The starting design is a 119-residue nanobody that sits against a strand, a loop and a helix of its target, a DUF1652 domain-containing protein from Pseudomonadaceae.

Target: MLSTLELRHIIESAFLPLECTCKAVAEDCLSITIMNNGKTQLHVANVNPSVLIDSNSINRLIADIKSELSLTETRGAQVINRNH

Starting nanobody: QVQLVESGGGLVQAGGSLRLSCAASGSTLLIYESGWYRQAPGKQRELVATIKNSGSTNYADSVKGRFTISRDNAKNTVYLQMNSLKPEDTAVYYCRHERNINGEDDPYWGQGTQVTVSS

Here is the predicted structure of the unmutated complex.
Amino acid sequence: MLSTLELRHIIESAFLPLECTCKAVAEDCLSITIMNNGKTQLHVANVNPSVLIDSNSINRLIADIKSELSLTETRGAQVINRNH
Amino acid sequence: QVQLVESGGGLVQAGGSLRLSCAASGSTLLIYESGWYRQAPGKQRELVATIKNSGSTNYADSVKGRFTISRDNAKNTVYLQMNSLKPEDTAVYYCRHERNINGEDDPYWGQGTQVTVSS
């Protein structure tokens, strides 16, 4: 079982060269913020670290966040928001 | 993309029990709260029970002591154990999973499973 600090470092390193800040928040959850040049590109709240038990689950989380980040970048570039 | 499939509904006599299951296909790692809602004919959809990723639960007053929500993270499944069923529990029961992206609620809903309680 990874420590909270080790888990946060793994997550924060996964999005380089983008800035990623992973903070512990209420109810023992994580908040993950991805920034580019000081501008927030994605914020994911209330991630439960207790289900991140192995490298497979951690890599899945990273992949899920990268997928959301890609959608956010597309929306920002085109301002297309049909299902909001 | 998460798809939710409810099962376990059906016809049961008053006083009986049913266990609803909500299986998720796809990753639920971003889900912070799951729950069961129900809608009887001619009524608005109402909360029945919720469970947060912390394990914290909440129940509607009308079901406290009779219904129990639980989660099996290994099976990616949320359950609703319904005991001491009453005719007023008759409704379509929906599973909901909730995530928060950029400060916005982003719910996923199942298709619903019918529960009918006969007197």

Numbering runs sequentially along each chain, with no antibody scheme, and residues are the nanobody's unless assigned to the target. CDR1 lies on the helix around target Arg60, Leu61 and Asp64, while Tyr32 and the CDR2 residue Asn53 meet the loop containing target Asn46 and Asn48. CDR3 pairs its backbone with target His43 and Ala45, and its Arg99 forms a salt bridge with target Glu68.

All structures and binding effects here are computed, not measured, and may be mistaken. Each design modifies the baseline, the best design so far.

## Design 1: position 53

Asn53→Asp decreases predicted affinity. Asn53 rests against target Asn48 and hydrogen-bonds to the backbone of target Asn46. Aspartate has a similar shape but is charged and lacks the amide's hydrogen-bond donor, which may be why the model cannot place this variant reliably.

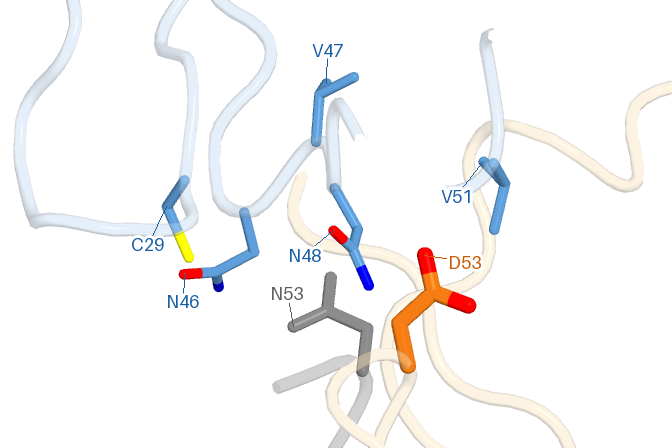
Asn53→Asp, with the old side chain gray, the new one orange, and target residues including Asn46 and Asn48 blue. These views use one predicted model apiece and draw its polar contacts as dashes; the description keeps to bonds found in a majority of the models.

## Design 2: positions 100 and 101

Asn100→Lys/Ile101→Leu leaves computed binding about level. Lysine keeps the bond to target Ala45, which uses only main-chain atoms, and leucine takes over the nonpolar contact with target Val44. Elsewhere, Ser27 moves its hydrogen bond from target Asp64 to Glu68. The pair appears tolerated but is not retained.

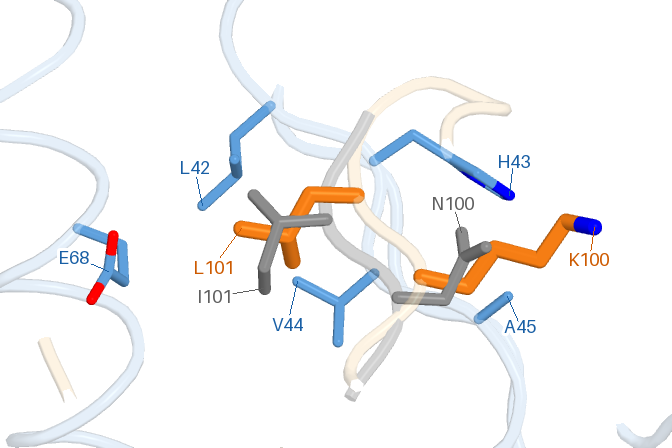
Asn100→Lys/Ile101→Leu beside target Val44 and Ala45.

## Design 3: position 32

With Tyr32→Phe, predicted affinity is essentially unchanged. Either ring lies against target Asn46, suggesting that the tyrosine hydroxyl adds little. The starting design remains the baseline.

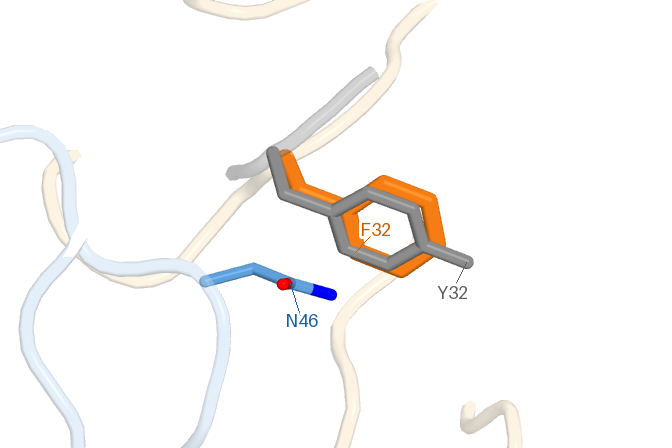
Tyr32→Phe next to target Asn46.

## Design 4: positions 32 and 99

Tyr32→Leu/Arg99→Tyr is a poorer predicted binder. It removes both the ring on target Asn46 and the positive charge paired with target Glu68. Either loss could matter, and no dependable pose emerges to show what the replacements do.

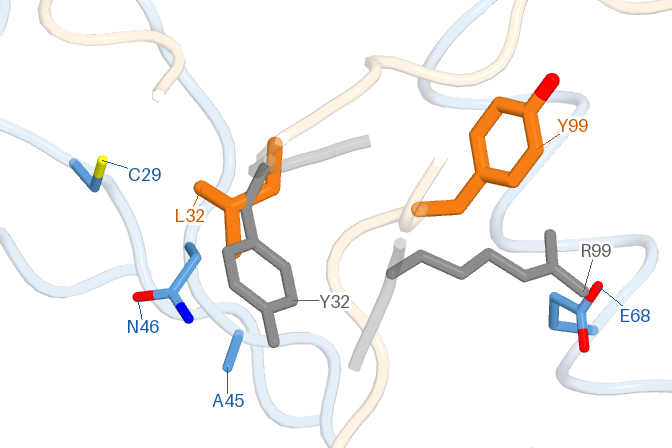
Tyr32→Leu/Arg99→Tyr laid onto the baseline pose, with target Asn46 and Glu68.

## Design 5: positions 100 and 103

Asn100→Arg/Gly103→Tyr outperforms the baseline in silico and replaces it. Arg100 keeps the backbone bond and packing at target Ala45. Where Gly103 had no lasting contact, tyrosine both leans on target His43 and hydrogen-bonds to it. A polar aromatic side chain suits a histidine partner and plausibly explains the gain, although the two mutations are not separated here.

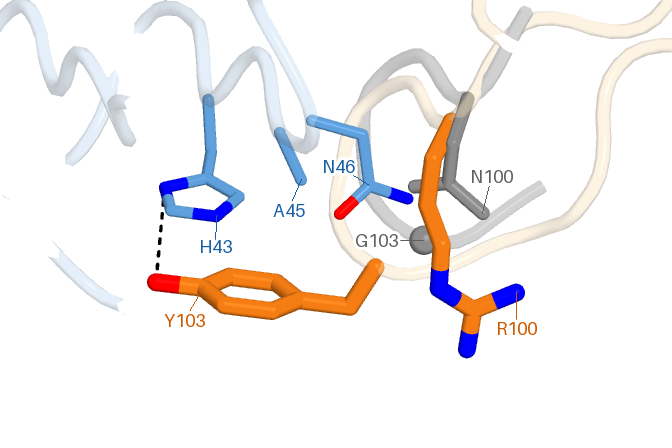
Asn100→Arg/Gly103→Tyr with target His43, Ala45 and Asn46.

## Design 6: positions 29 and 102

For Leu29→Phe/Asn102→Thr, computed binding goes down sharply. In the baseline, Leu29 touches target Arg60 and Leu61, while Asn102 bonds to the backbone of target His43 and contacts target Leu42. The variant's placement is uncertain, so crowding by the ring and disruption by the branched threonine are only possibilities.

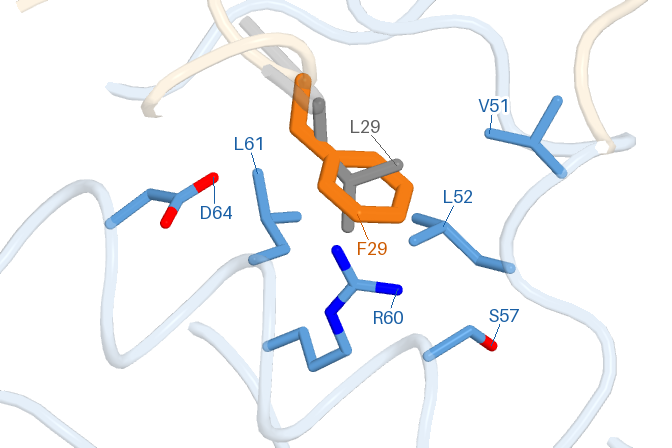
Leu29→Phe among target Val51, Arg60, Leu61 and Asp64.

## Design 7: position 29

Leu29→Ser increases predicted affinity and enters the baseline. Serine gives up leucine's packing against target Arg60 and Leu61, keeps the backbone hydrogen bond to target Asp64, and adds another from its side chain. A small hydroxyl donor facing a carboxylate seems worth more here than the nonpolar contact it replaces.

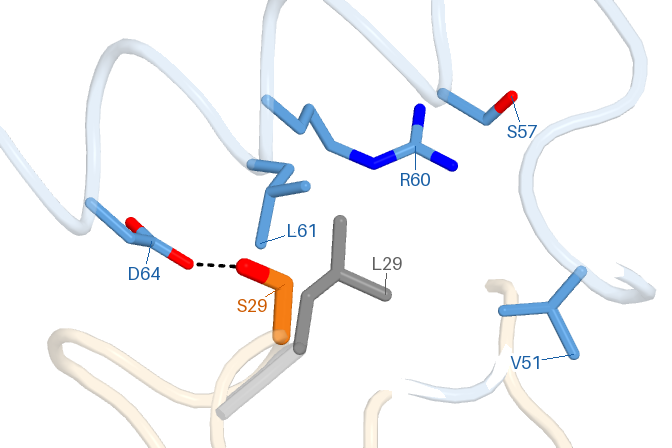
Leu29→Ser near target Arg60, Leu61 and Asp64.

## Design 8: positions 54 and 102

Ser54→Gln/Asn102→Trp is much less likely to bind, by the model, which finds no convincing pose. Ser54 only grazes target Asn48, whereas Asn102 bonds to the main chain of target His43. A bulky indole may obstruct that close pairing, though the glutamine could also contribute.

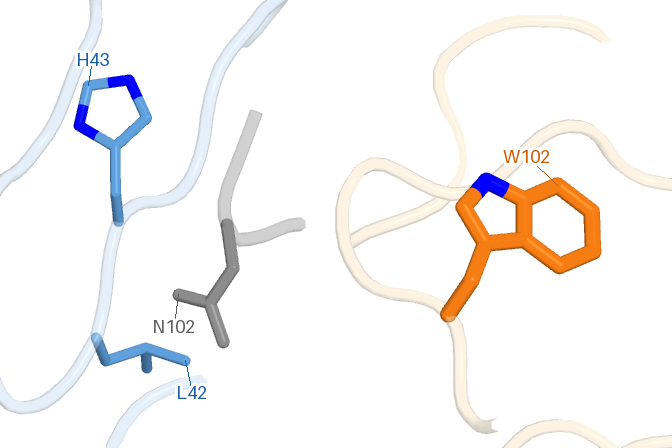
Asn102→Trp superimposed on the baseline pose, beside target Leu42 and His43.

## Design 9: positions 29 and 30

Ser29→Arg/Leu30→Ile brings a large decrease in predicted affinity. Arginine spreads across the helix, but loses serine's side-chain bond to target Asp64 and puts a positive charge near target Arg60, a likely source of repulsion. Residue 30 also shifts, from target Asp64 to Val44 and Glu68.

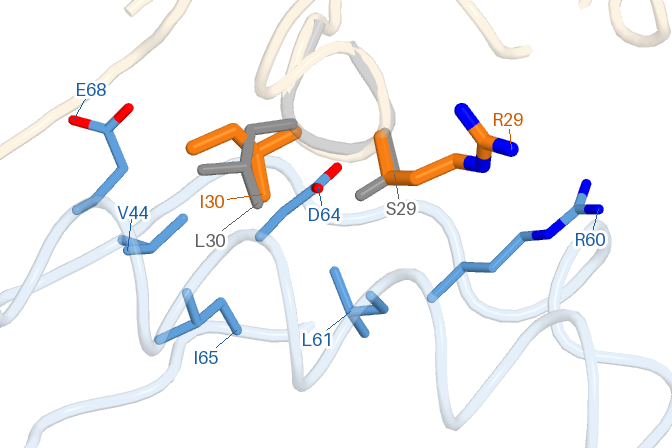
Ser29→Arg/Leu30→Ile with target Val44, Arg60, Asp64 and Glu68.

## Design 10: positions 29 and 99

Ser29→Leu/Arg99→Tyr underperforms by a wide margin in silico, with no trustworthy pose. It removes the hydroxyl bonded to target Asp64 and the charge paired with target Glu68. Design 7 already favors serine over leucine, and losing the salt bridge probably adds to the cost.

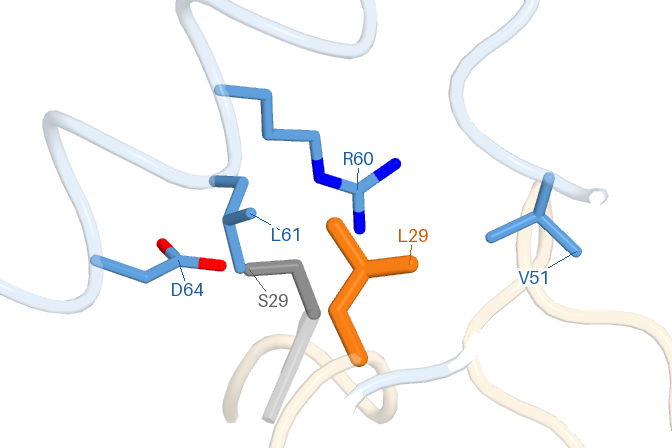
Ser29→Leu beside target Arg60, Leu61 and Asp64.

## Design 11: positions 53 and 102

Asn53→Gln/Asn102→Ser makes a much poorer predicted binder. The longer glutamine bonds to the backbone of target Asn48 instead of Asn46, and reaches target Val51. Ser102 preserves the bonds to target His43, but Tyr103 leaves that residue for target Leu42 and Glu68. The new contacts apparently do not make up for the old arrangement.

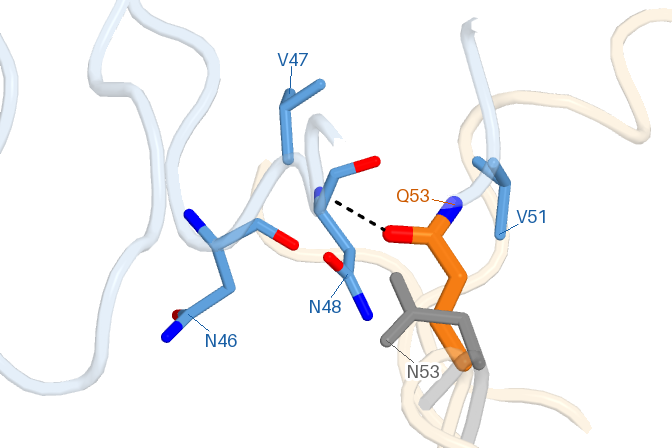
Asn53→Gln with target Asn46, Asn48 and Val51.

## Design 12: positions 100 and 101

After Arg100→Ser/Ile101→His, computed binding goes down steeply. Serine still holds target Ala45, but histidine lies on target Leu42 where isoleucine lay on target Val44. Asn102 loses its bonds to target His43, and Asn53 its packing on target Asn48. Loosened strand pairing may outweigh the packing that Leu30 and Tyr103 gain.

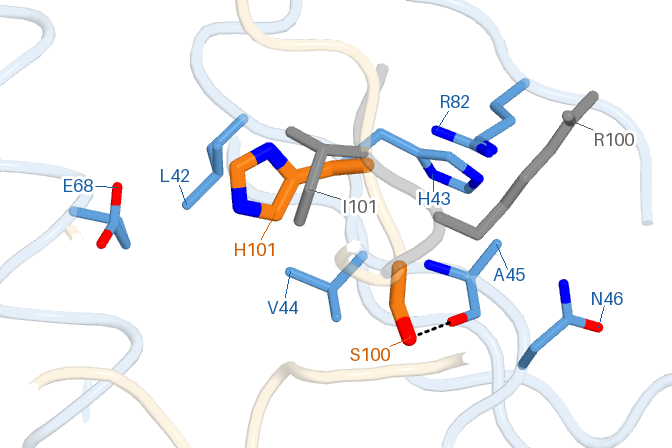
Arg100→Ser/Ile101→His along target Leu42, His43, Val44 and Ala45.

## Design 13: positions 32 and 101

Tyr32→Glu/Ile101→Leu greatly decreases predicted affinity and leaves the pose unresolved. The original residues contact target Asn46 and Val44, respectively. Since Leu101 is tolerated in Design 2, suspicion falls on exchanging a ring for a carboxylate at 32, although that mutation is not tested alone.

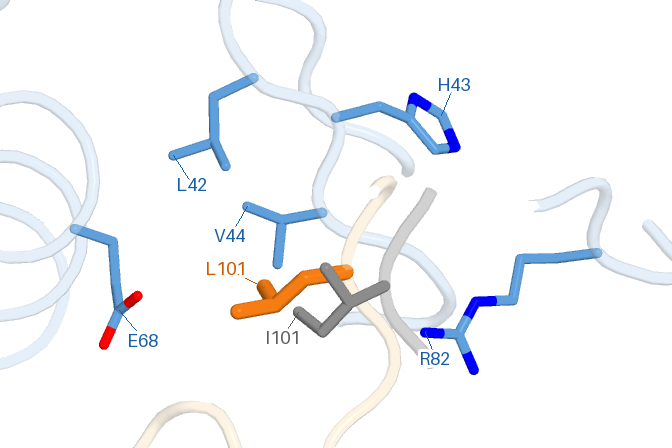
Ile101→Leu near target Leu42, Val44 and Glu68.

## Design 14: positions 27 and 103

Ser27→Arg/Tyr103→His is less likely to bind, by the model. Arginine turns a hydrogen bond with target Glu68 into a salt bridge, but His103 touches target His43 without tyrosine's hydrogen bond. Bonds from Gln1 to target Glu68 and from Asn53 to target Asn46 also disappear, and these losses may together exceed the gain.

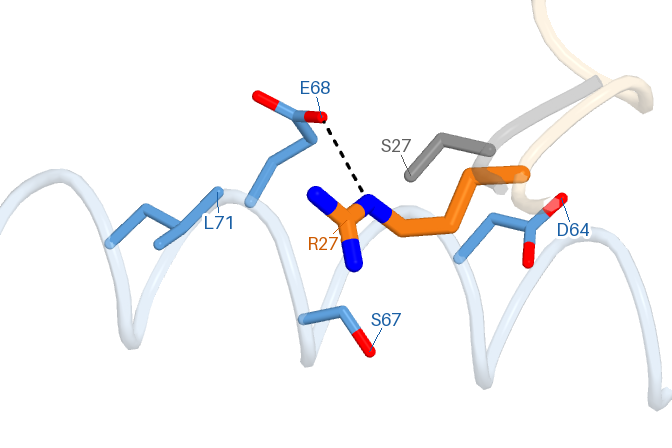
Ser27→Arg beside target Asp64, Ser67 and Glu68.

## Design 15: position 103

Tyr103→Asp underperforms the baseline in silico. The short aspartate scarcely reaches target His43, losing both the packing and the hydrogen bond. This single mutation supports the idea that the tyrosine itself contributes.

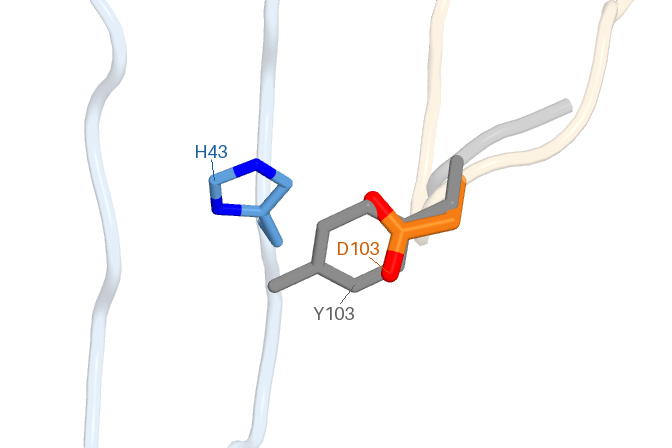
Tyr103→Asp next to target His43.

## Design 16: positions 29 and 103

With Ser29→Gly/Tyr103→Arg, predicted affinity decreases markedly. Glycine has no hydroxyl to offer target Asp64, and arginine has no aromatic ring to lay on target His43. Both losses are plausible causes, but the modelled complex is too uncertain to reveal new contacts.

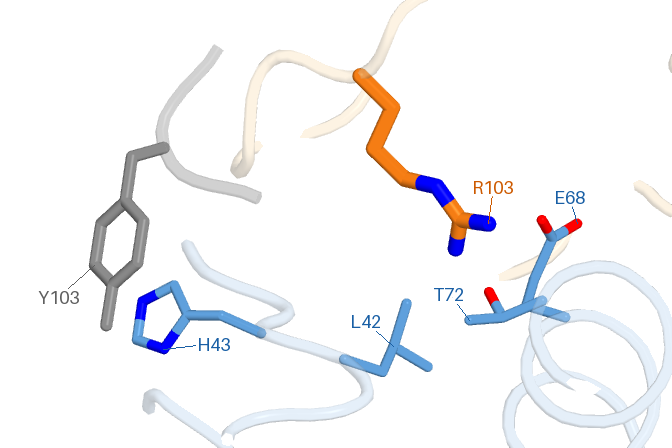
Tyr103→Arg overlaid on the baseline pose, with target Leu42, His43 and Glu68.

## Design 17: positions 98 and 99

For Glu98→Thr/Arg99→Lys, computed binding goes up, and both mutations join the baseline. Lysine maintains the salt bridge to target Glu68, and residue 98 has no persistent contact in either form. Leu30 gains packing on target Ile65 and Glu68, and Ile101 on target Glu68, while Ser27 and the Gln1 backbone lose their bonds to that glutamate. Closer seating, or removing a negative charge from a loop facing an acidic helix, could explain the result.

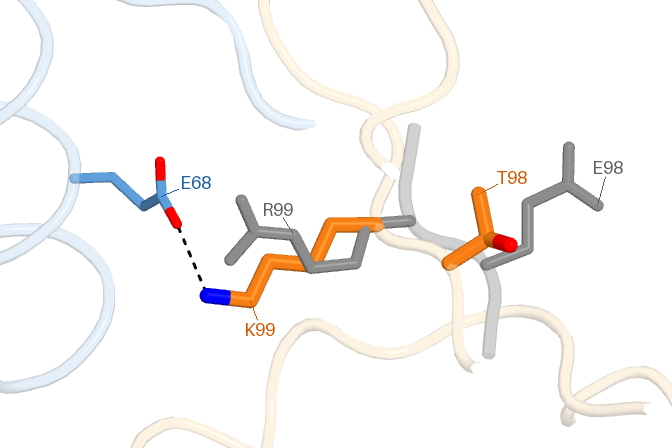
Glu98→Thr/Arg99→Lys with target Glu68.

## Design 18: positions 29 and 103

Ser29→Trp/Tyr103→His is a far poorer predicted binder. Tryptophan covers a broad patch including target Val51, Leu52, Ser57 and Arg60, and the Thr28 backbone gains a bond to target Asp64. Yet the mutated side chains no longer hydrogen-bond to target Asp64 and His43. Extra surface contact seems a poor substitute.

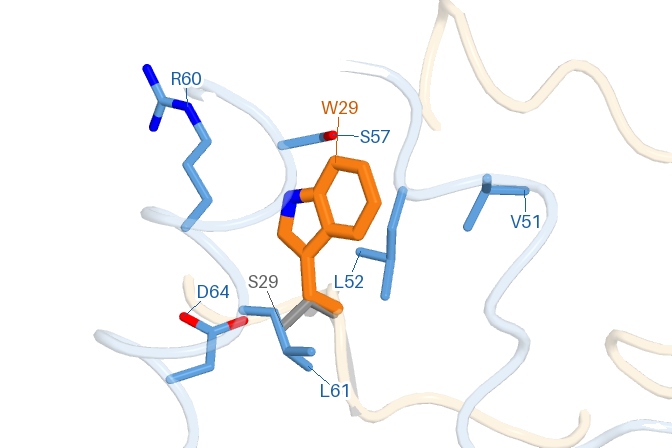
Ser29→Trp among target Val51, Leu52, Ser57, Arg60, Leu61 and Asp64.

## Design 19: positions 100 and 102

Arg100→Lys/Asn102→Ile is far less likely to bind, by the model, and has no well-defined pose. The baseline residues pair with the backbone of target Ala45 and His43. Lys100 is tolerated in Design 2, so the likelier cause is isoleucine, whose branched, nonpolar side chain cannot reproduce asparagine's hydrogen bond.

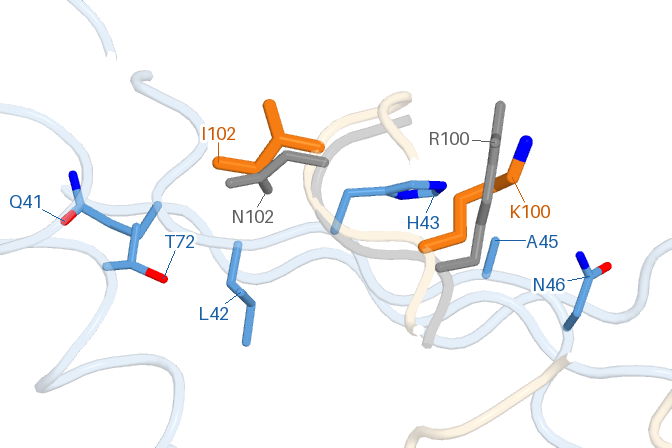
Arg100→Lys/Asn102→Ile beside target Leu42, His43, Ala45 and Asn46.

## The resulting interface

Design 17 is the best overall and a far better predicted binder than the start, with a confidently modelled interface. It carries Leu29→Ser/Glu98→Thr/Arg99→Lys/Asn100→Arg/Gly103→Tyr.

Final nanobody: QVQLVESGGGLVQAGGSLRLSCAASGSTSLIYESGWYRQAPGKQRELVATIKNSGSTNYADSVKGRFTISRDNAKNTVYLQMNSLKPEDTAVYYCRHTKRINYEDDPYWGQGTQVTVSS

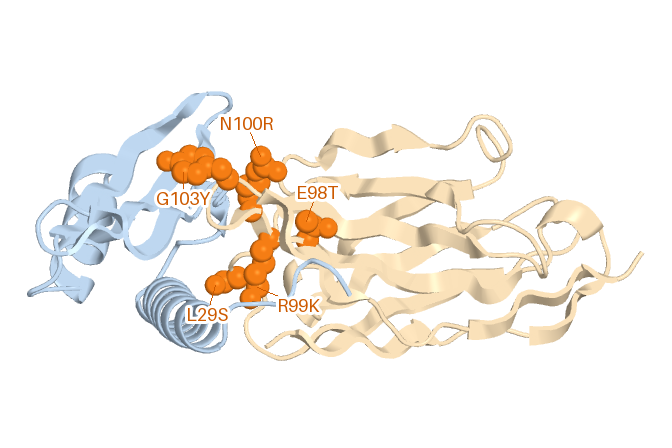
The whole final complex, with the target pale blue, the nanobody pale orange, and side chains that differ from the start as orange spheres.

On the target's helix, the predictions favor a partner for each of two acidic residues: a small hydroxyl at binder position 29 for target Asp64, and a positive charge at 99 for target Glu68, best as lysine alongside Thr98. Leu30 and an aliphatic residue at 101 supply packing around target Val44.

Along the strand and loop, they favor backbone pairing through positions 100 and 102, with asparagine at 102 and some freedom of side chain at 100. Tyrosine at 103 suits target His43, an aromatic ring at 32 suits target Asn46, and asparagine at 53 fits the target loop better than aspartate does.

The predictions argue against aspartate at 103 and, on the less direct evidence of paired mutations, against bulk or positive charge at 29, losing the ring at 32 or the charge at 99, and replacing Asn102. In these models, well-placed hydrogen bonds appear to count for more than added contact area.